# A helical minibinder against archaeal S-adenosylmethionine decarboxylase

The starting design is a 70-residue minibinder that lays its second and third helices across the strands of its target, an archaeal S-adenosylmethionine decarboxylase proenzyme. Every structure, gain, loss and tie described here is computed rather than measured.

Target sequence: MESTMLKIKQLLVDLYGCRADLDDDELLQRVLEEAAEKAGSTVVNRLVHRFHPVGVSVFLILAETHISIQTWPEHDYAAVDIFVCGEGNDPSAAWEVIRERLEPESHEIKEITRSIGERRA

Starting design: RDMERAIDRLTDEQALDDYRSLRRILAFFEEMGADDDPMYQFQRRMYRAYAAALRRRFGADFGDDDDDLQ

Predicted structure:
């Protein structure tokens, strides 16, 4: 029994003052794919959604989880959700790629630990 | 809701395209069991807003019996 198999880490990040072009869906796809690779995850599907008049969602579907972004270019703001699991996977590595490529002036990170399996105290 | 009013400004083609994409996004996440993820919940609210706005354009029975996303 390894209790670490029941816990996975999810990072929710608010990015403020991004200098990258947050309405560029091809850039955002590349950034998230690089982040997934750096985290050690394999992308099995990709969903991209362009809002009108501006704003992009990118969802990378991983084998069991996802990495996603929603942008508000009019505010230079992005919300990022990094949910990776499996041995050797590193959500901080994905975040480092995203931070470097989107160039936010500041950010806030909330870390959520997920427990897989039965609910116990 | 303000989101539904913003959707009302889209062309029929834009709104339908967005609605279909949102339906696919939700289906993939539900198959992964990720329905408590905040990003999934945001996309589901958008899907419901699109559905409501499209019912105003195309009639009350648009989308009622195509999915069980509620």
């Amino acid at each position: 029994m390894e209790s670490t198999m029941l816990k996975i880490k999810q990072l929710l990040v608010d990015l403020y003052g991004c200098r990258a072009d947050l309405d560029d869906d091809e850039l955002l796809q590349r950034v998230l794919e690089e982040a997934a690779e750096k985290a050690g995850s394999t992308v099995v599907n990709r969903l991209v959604h362009r809002f009108h008049p501006v704003g992009v969602s990118v969802f990378l579907i991983l084998a069991e989880t996802h990495i996603s972004i929603q942008t508000w270019p009019e505010h230079d703001y992005a919300a990022v959700d990094i949910f990776v699991c499996g041995e050797g996977n590193d959500p901080s590595a994905a975040w480092e790629v995203i931070r470097e490529r989107l160039e936010p002036e500041s950010h806030e990170i909330k870390e959520i630990t997920r427990s897989i399996g039965e609910r116990r105290a | 809701r303000d989101m539904e009013r913003a959707i009302d400004r889209l062309t029929d083609e834009q709104a339908l395209d967005d609605y279909r994409s949102l339906r696919r996004i939700l289906a993939f996440f539900e198959e992964m069991g990720a329905d408590d993820d905040p990003m999934y919940q945001f996309q589901r609210r958008m899907y419901r807003a699109y559905a409501a706005a499209l019912r105003r354009r195309f009639g009350a029975d648009f989308g009622d019996d195509d999915d069980d996303l509620q």

The binder's Ile25, Phe28, Phe29 and Met32 cover a hydrophobic patch around target Leu47, Phe59 and Ile61. To one side, binder Leu10, Gln14 and Asp18 meet target His49 and His52. The third helix reaches target Phe51, Phe59 and Gln70, while the binder's loop residues Asp36 and Asp37 add polar contacts.

## Q14N

Predicted binding after Q14N is on par with that of the starting design. Asparagine keeps the amide on a shorter side chain and still touches target His52 from the second helix. The swap is not kept.

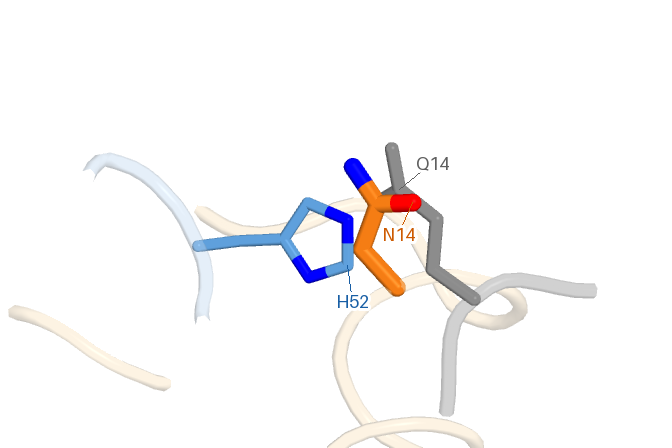
Q14N beside target His52, with the old side chain gray, the new one orange and the target residue blue. Each close-up shows one of several predicted models, with close polar atoms joined by dashes; the text goes by what most predictions agree on, which may be fewer bonds.

## L10K/R24A/F28D

The L10K/R24A/F28D variant is expected to bind less strongly, and is dropped. It has no reliable placement on the target. Beforehand, binder Leu10 touches target His52, Arg24 grazes target Leu47, and Phe28 covers target Leu47 and Ile61. A carboxylate facing that greasy pair is a plausible cost, though no swap is isolated.

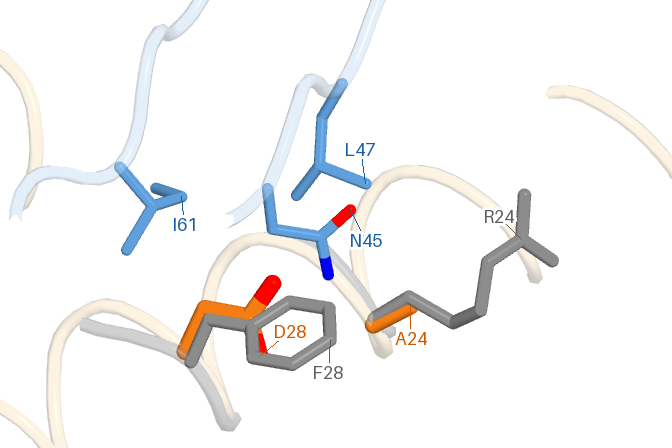
F28D and R24A laid onto the earlier pose, near target Asn45, Leu47 and Ile61.

## F29R/D37R

The F29R/D37R variant's modelled grip is looser than before, and its pose is uncertain. It gives up binder Phe29, which lies against target Phe59 and His66, and binder Asp37, which hydrogen-bonds to target Gln10 and His66. Replacing a negative charge near target Asp81 with a positive one apparently does not compensate. The starting design stays.

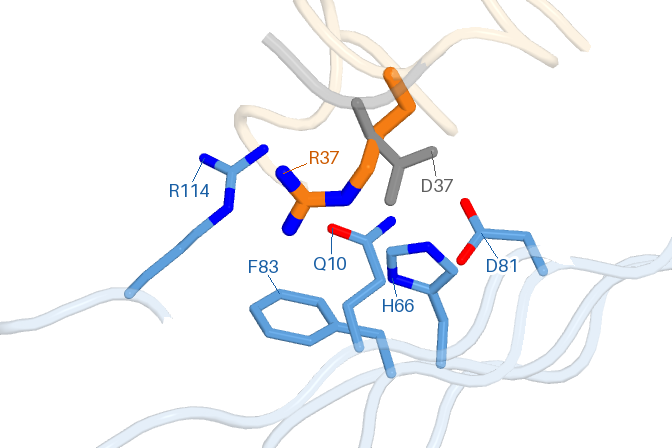
D37R among target Gln10, His66, Asp81, Phe83 and Arg114.

## D18Y/R24V

Computed binding after D18Y/R24V is worse than that of the starting design, so neither swap is kept. Binder Asp18 originally sits against target His49, with Arg24 at the edge of target Leu47. Tyrosine may be too bulky beside the histidine, but without a dependable pose this is conjecture.

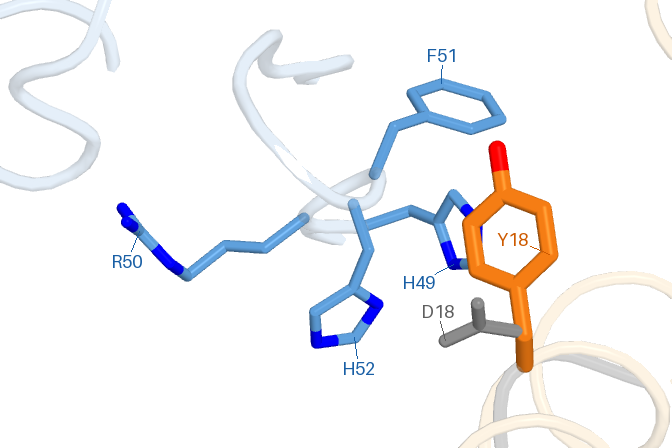
D18Y laid onto the earlier pose, beside target His49, Arg50, Phe51 and His52.

## Q43Y

The Q43Y variant is predicted to bind more strongly and becomes the best design so far. On the binder's third helix, Gln43 rests on target Phe59, whereas Tyr43 lies against target Gln70 and hydrogen-bonds to both it and target Ser57. A rigid ring tipped with a hydroxyl seems to suit these polar strand residues, even though binder Phe29 loses touch with target His66.

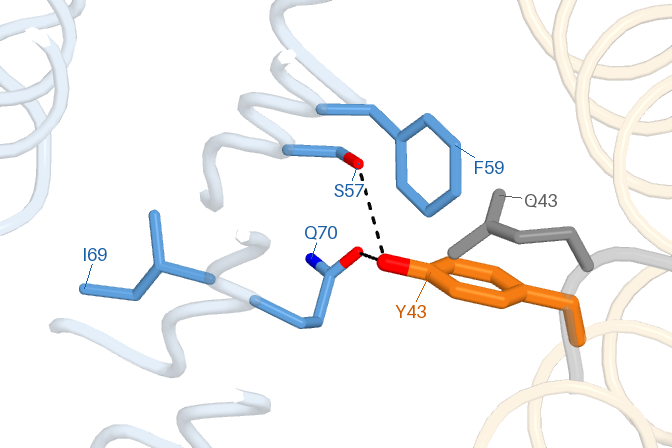
Q43Y with target Ser57, Phe59, Ile69 and Gln70.

## F29Y/M46R

The F29Y/M46R variant's predicted grip is tighter than before, and both swaps carry forward. The partners are unchanged: binder position 29 meets target Phe59, and position 46 meets target Phe51. Arginine may make a cation–π interaction with that ring, but the contacts neither explain the gain nor assign it to one swap.

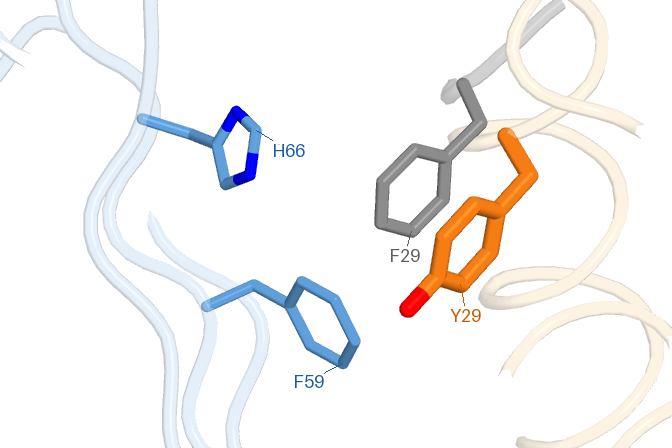
F29Y beside target Phe59 and His66.

## L22F/R24L/F28Q

Predicted binding after L22F/R24L/F28Q is far worse than that of the best design so far, and the variant, which cannot be placed reliably, is discarded. Before these second-helix swaps, Leu22 contacts target Phe51, Arg24 skims target Leu47, and Phe28 spans target Phe59, Ile61 and His66. Crowding at position 22 or a polar amide over the hydrophobic patch could contribute.

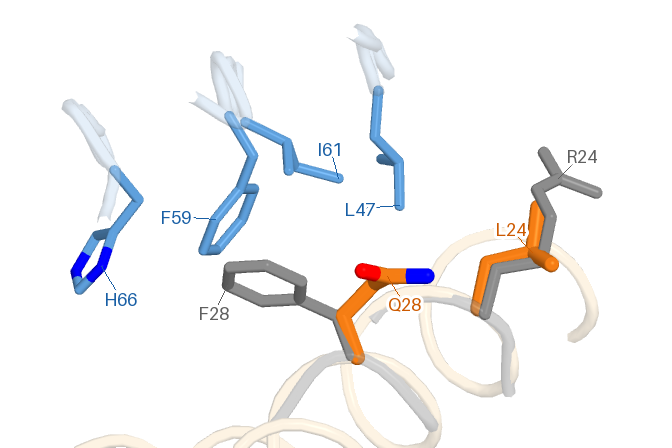
F28Q and R24L laid onto the earlier pose, with target Leu47, Phe59, Ile61 and His66.

## L10Y/I25M/Y43Q

The L10Y/I25M/Y43Q variant is expected to bind less strongly and is set aside. In a binder loop, Tyr10 adds a hydrogen bond to the backbone of target His52. However, binder Met25 trades target Leu47 and Phe59 for Ser57, and binder Gln43 retains only the hydrogen bond to target Gln70. Binder Ser21 also loses its bond to target His49. Undoing the helpful Q43Y likely explains part of the decline.

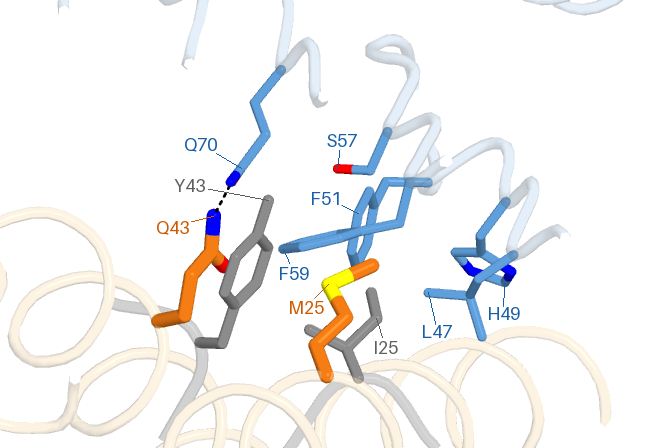
I25M and Y43Q with target Leu47, His49, Phe51, Ser57, Phe59 and Gln70.

## M39I/F42Y

The M39I/F42Y variant's computed grip is tighter than before, making it the best design so far. On the third helix, Ile39 keeps methionine's contacts with target Gln70 and Trp72 and adds Ala79, while binder Tyr42 stays on target Trp72. The binder shifts, so its Tyr43 gains target Phe51 and loses the bond to target Ser57. The benefit may come from this reseating as a whole.

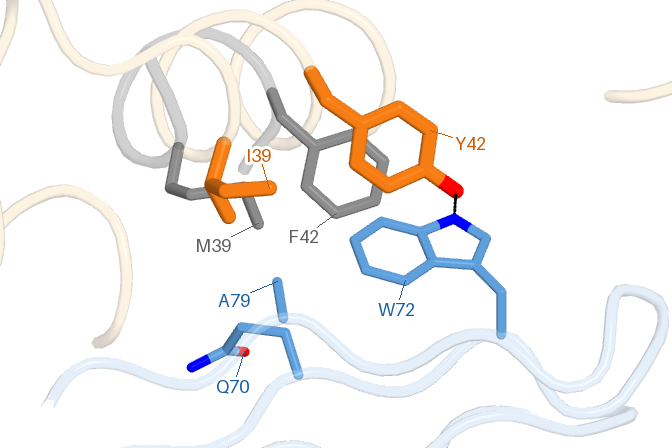
M39I and F42Y against target Gln70, Trp72 and Ala79.

## Q14H/R24F

Modelled binding after Q14H/R24F is far worse than that of the best design so far, and both swaps are dropped. Binder position 14 still meets target His52, and position 24 still meets target Leu47, so the contacts do not explain the loss.

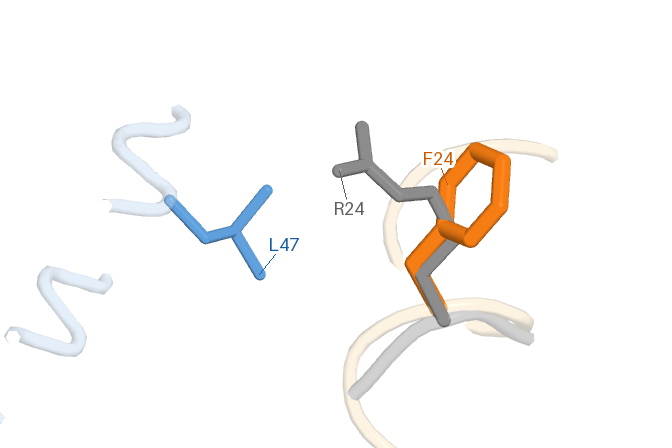
R24F beside target Leu47.

## D65P

The D65P variant is predicted to bind about as strongly as the best design so far, and is not adopted. Neither aspartate nor proline at this fourth-helix position makes lasting contact with the target.

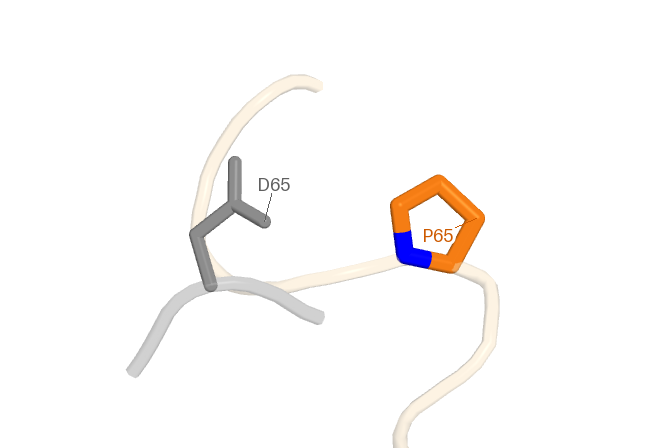
D65P with the old binder laid onto the new pose and no target residue close enough to draw.

## S21T/Y42A

The S21T/Y42A variant's expected grip is far looser than before, so it is discarded. Binder Thr21 preserves serine's hydrogen bond to target His49. Binder Ala42 still touches target Trp72, but a methyl group offers much less surface than an aromatic ring. That seems the likelier cause, although threonine's extra bulk cannot be excluded.

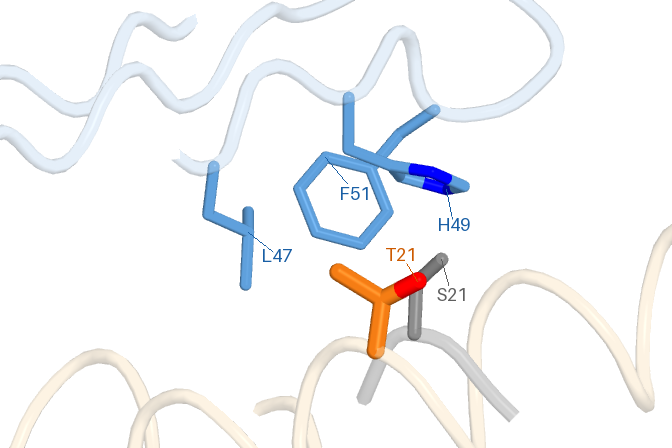
S21T near target Leu47, His49 and Phe51.

## A6M/F28V/A34M

Predicted binding after A6M/F28V/A34M is better than that of the best design so far, and all three swaps are kept. Neither alanine engages the target consistently, whereas Met6 on the first helix reaches target Pro53, and Met34 in the loop brushes target Gln10, His66 and Asp81. Binder Val28 gives up target Ile61 and His66 but holds Phe59, which binder Met32 now also touches. The added nonpolar contacts may outweigh the lost ring, but no swap can be credited alone.

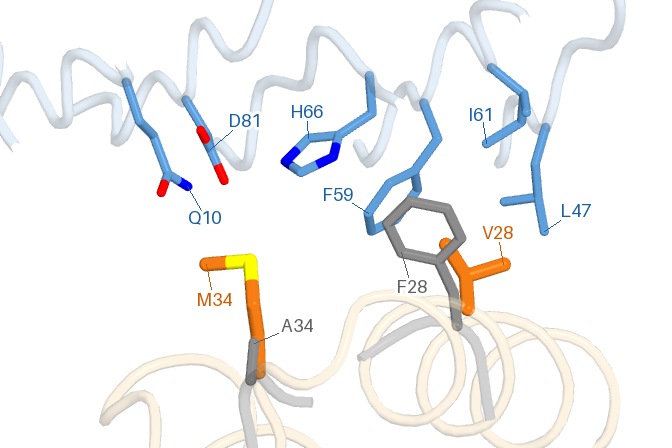
F28V and A34M with target Gln10, Leu47, Phe59, Ile61, His66 and Asp81.

## D17F/V28F

The D17F/V28F variant is expected to bind far less strongly and is dropped, with no trustworthy pose to inspect. Beforehand, binder Asp17 lightly contacts target His49 and His52, and binder Val28 rests on target Phe59. Earlier designs accommodate Phe28, which casts suspicion on Phe17, though the restored ring may no longer fit its surroundings.

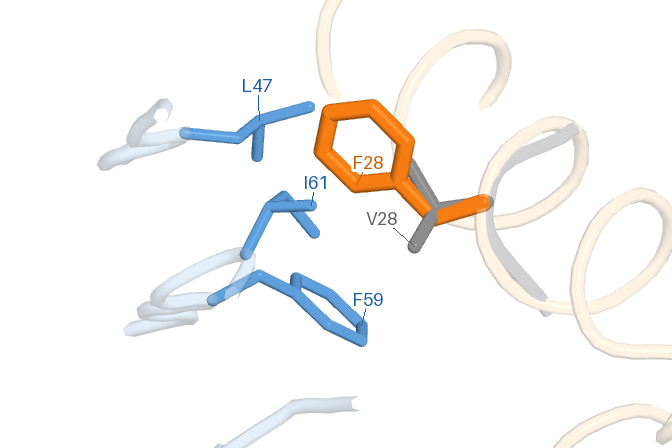
V28F laid onto the earlier pose, near target Leu47, Phe59 and Ile61.

## M32L

The M32L variant's modelled grip is about as tight as before. Leucine on the second helix meets the same target residues, Phe59 and His66, suggesting that either nonpolar side chain serves. Methionine stays.

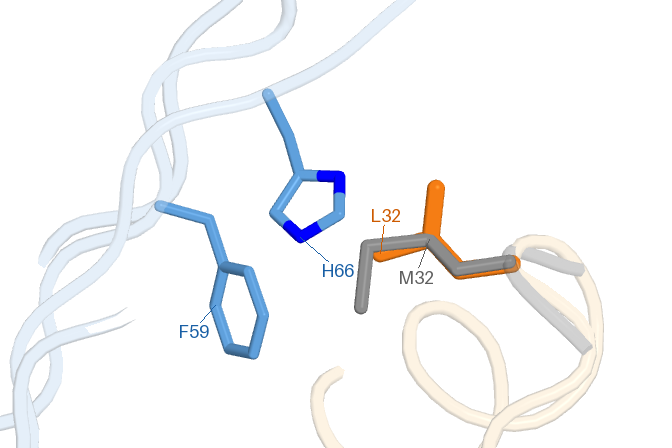
M32L against target Phe59 and His66.

## D61A

Computed binding after D61A is on par with that of the best design so far. This binder loop position has no persistent target partner with either residue, and the swap is not kept.

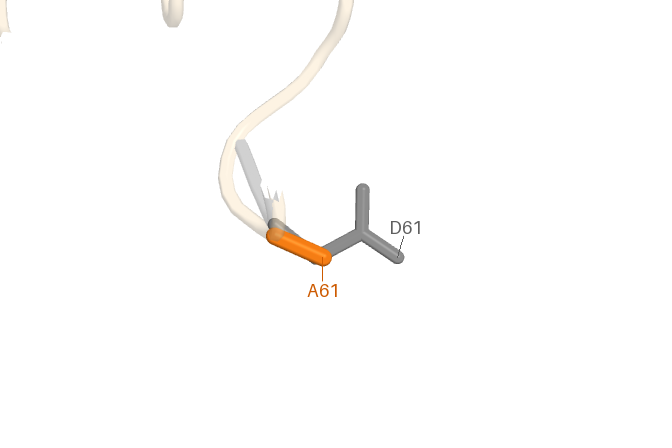
D61A, with no target residue near enough to draw.

## The final design

The best design overall combines A6M/F28V/F29Y/A34M/M39I/F42Y/Q43Y/M46R. It is predicted to bind far better than the start, and its interface is modelled with confidence.

Final sequence: RDMERMIDRLTDEQALDDYRSLRRILAVYEEMGMDDDPIYQYYRRRYRAYAAALRRRFGADFGDDDDDLQ

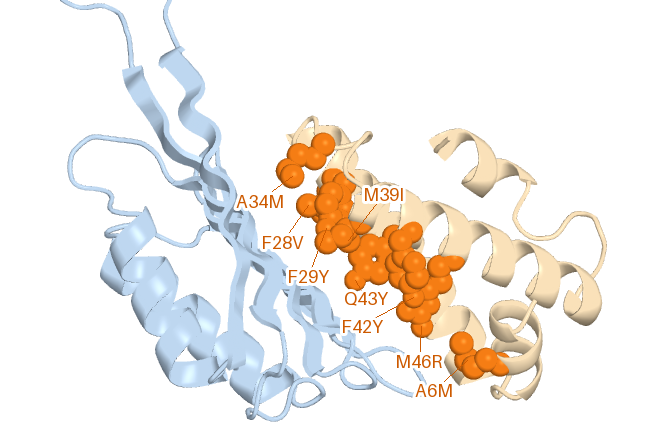
The final complex, with the target pale blue, the binder pale orange and side chains that differ from the start as orange spheres.

## What this target wants

The predictions favor nonpolar cover over target Phe59, supplied by binder Ile25, Val28, Tyr29 and methionine or leucine at 32. They also favor surrounding target Phe51 with binder Leu22, Ile25, Tyr43 and Arg46. Tyrosine at 43 has the clearest individual support, combining ring contact with a hydrogen bond to target Gln70. Nearby, the preferred designs place Ile39 against target Gln70 and an aromatic residue at 42 against target Trp72.

Around target His49 and His52, the favored arrangement keeps small hydrogen-bonding side chains, binder Asp18 and Ser21. Binder Leu10 and Gln14 flank target His52, and binder Met6 extends the interface to target Pro53.

The predictions argue against aspartate or glutamine at binder position 28, arginine at 29 and 37, aromatic rings at 17, 18 and 22, and removing the rings at 42 or 43. Every variant replacing binder Arg24 also fares worse, despite its modest contact. These warnings come largely from combined swaps, so they mark risks rather than individual causes.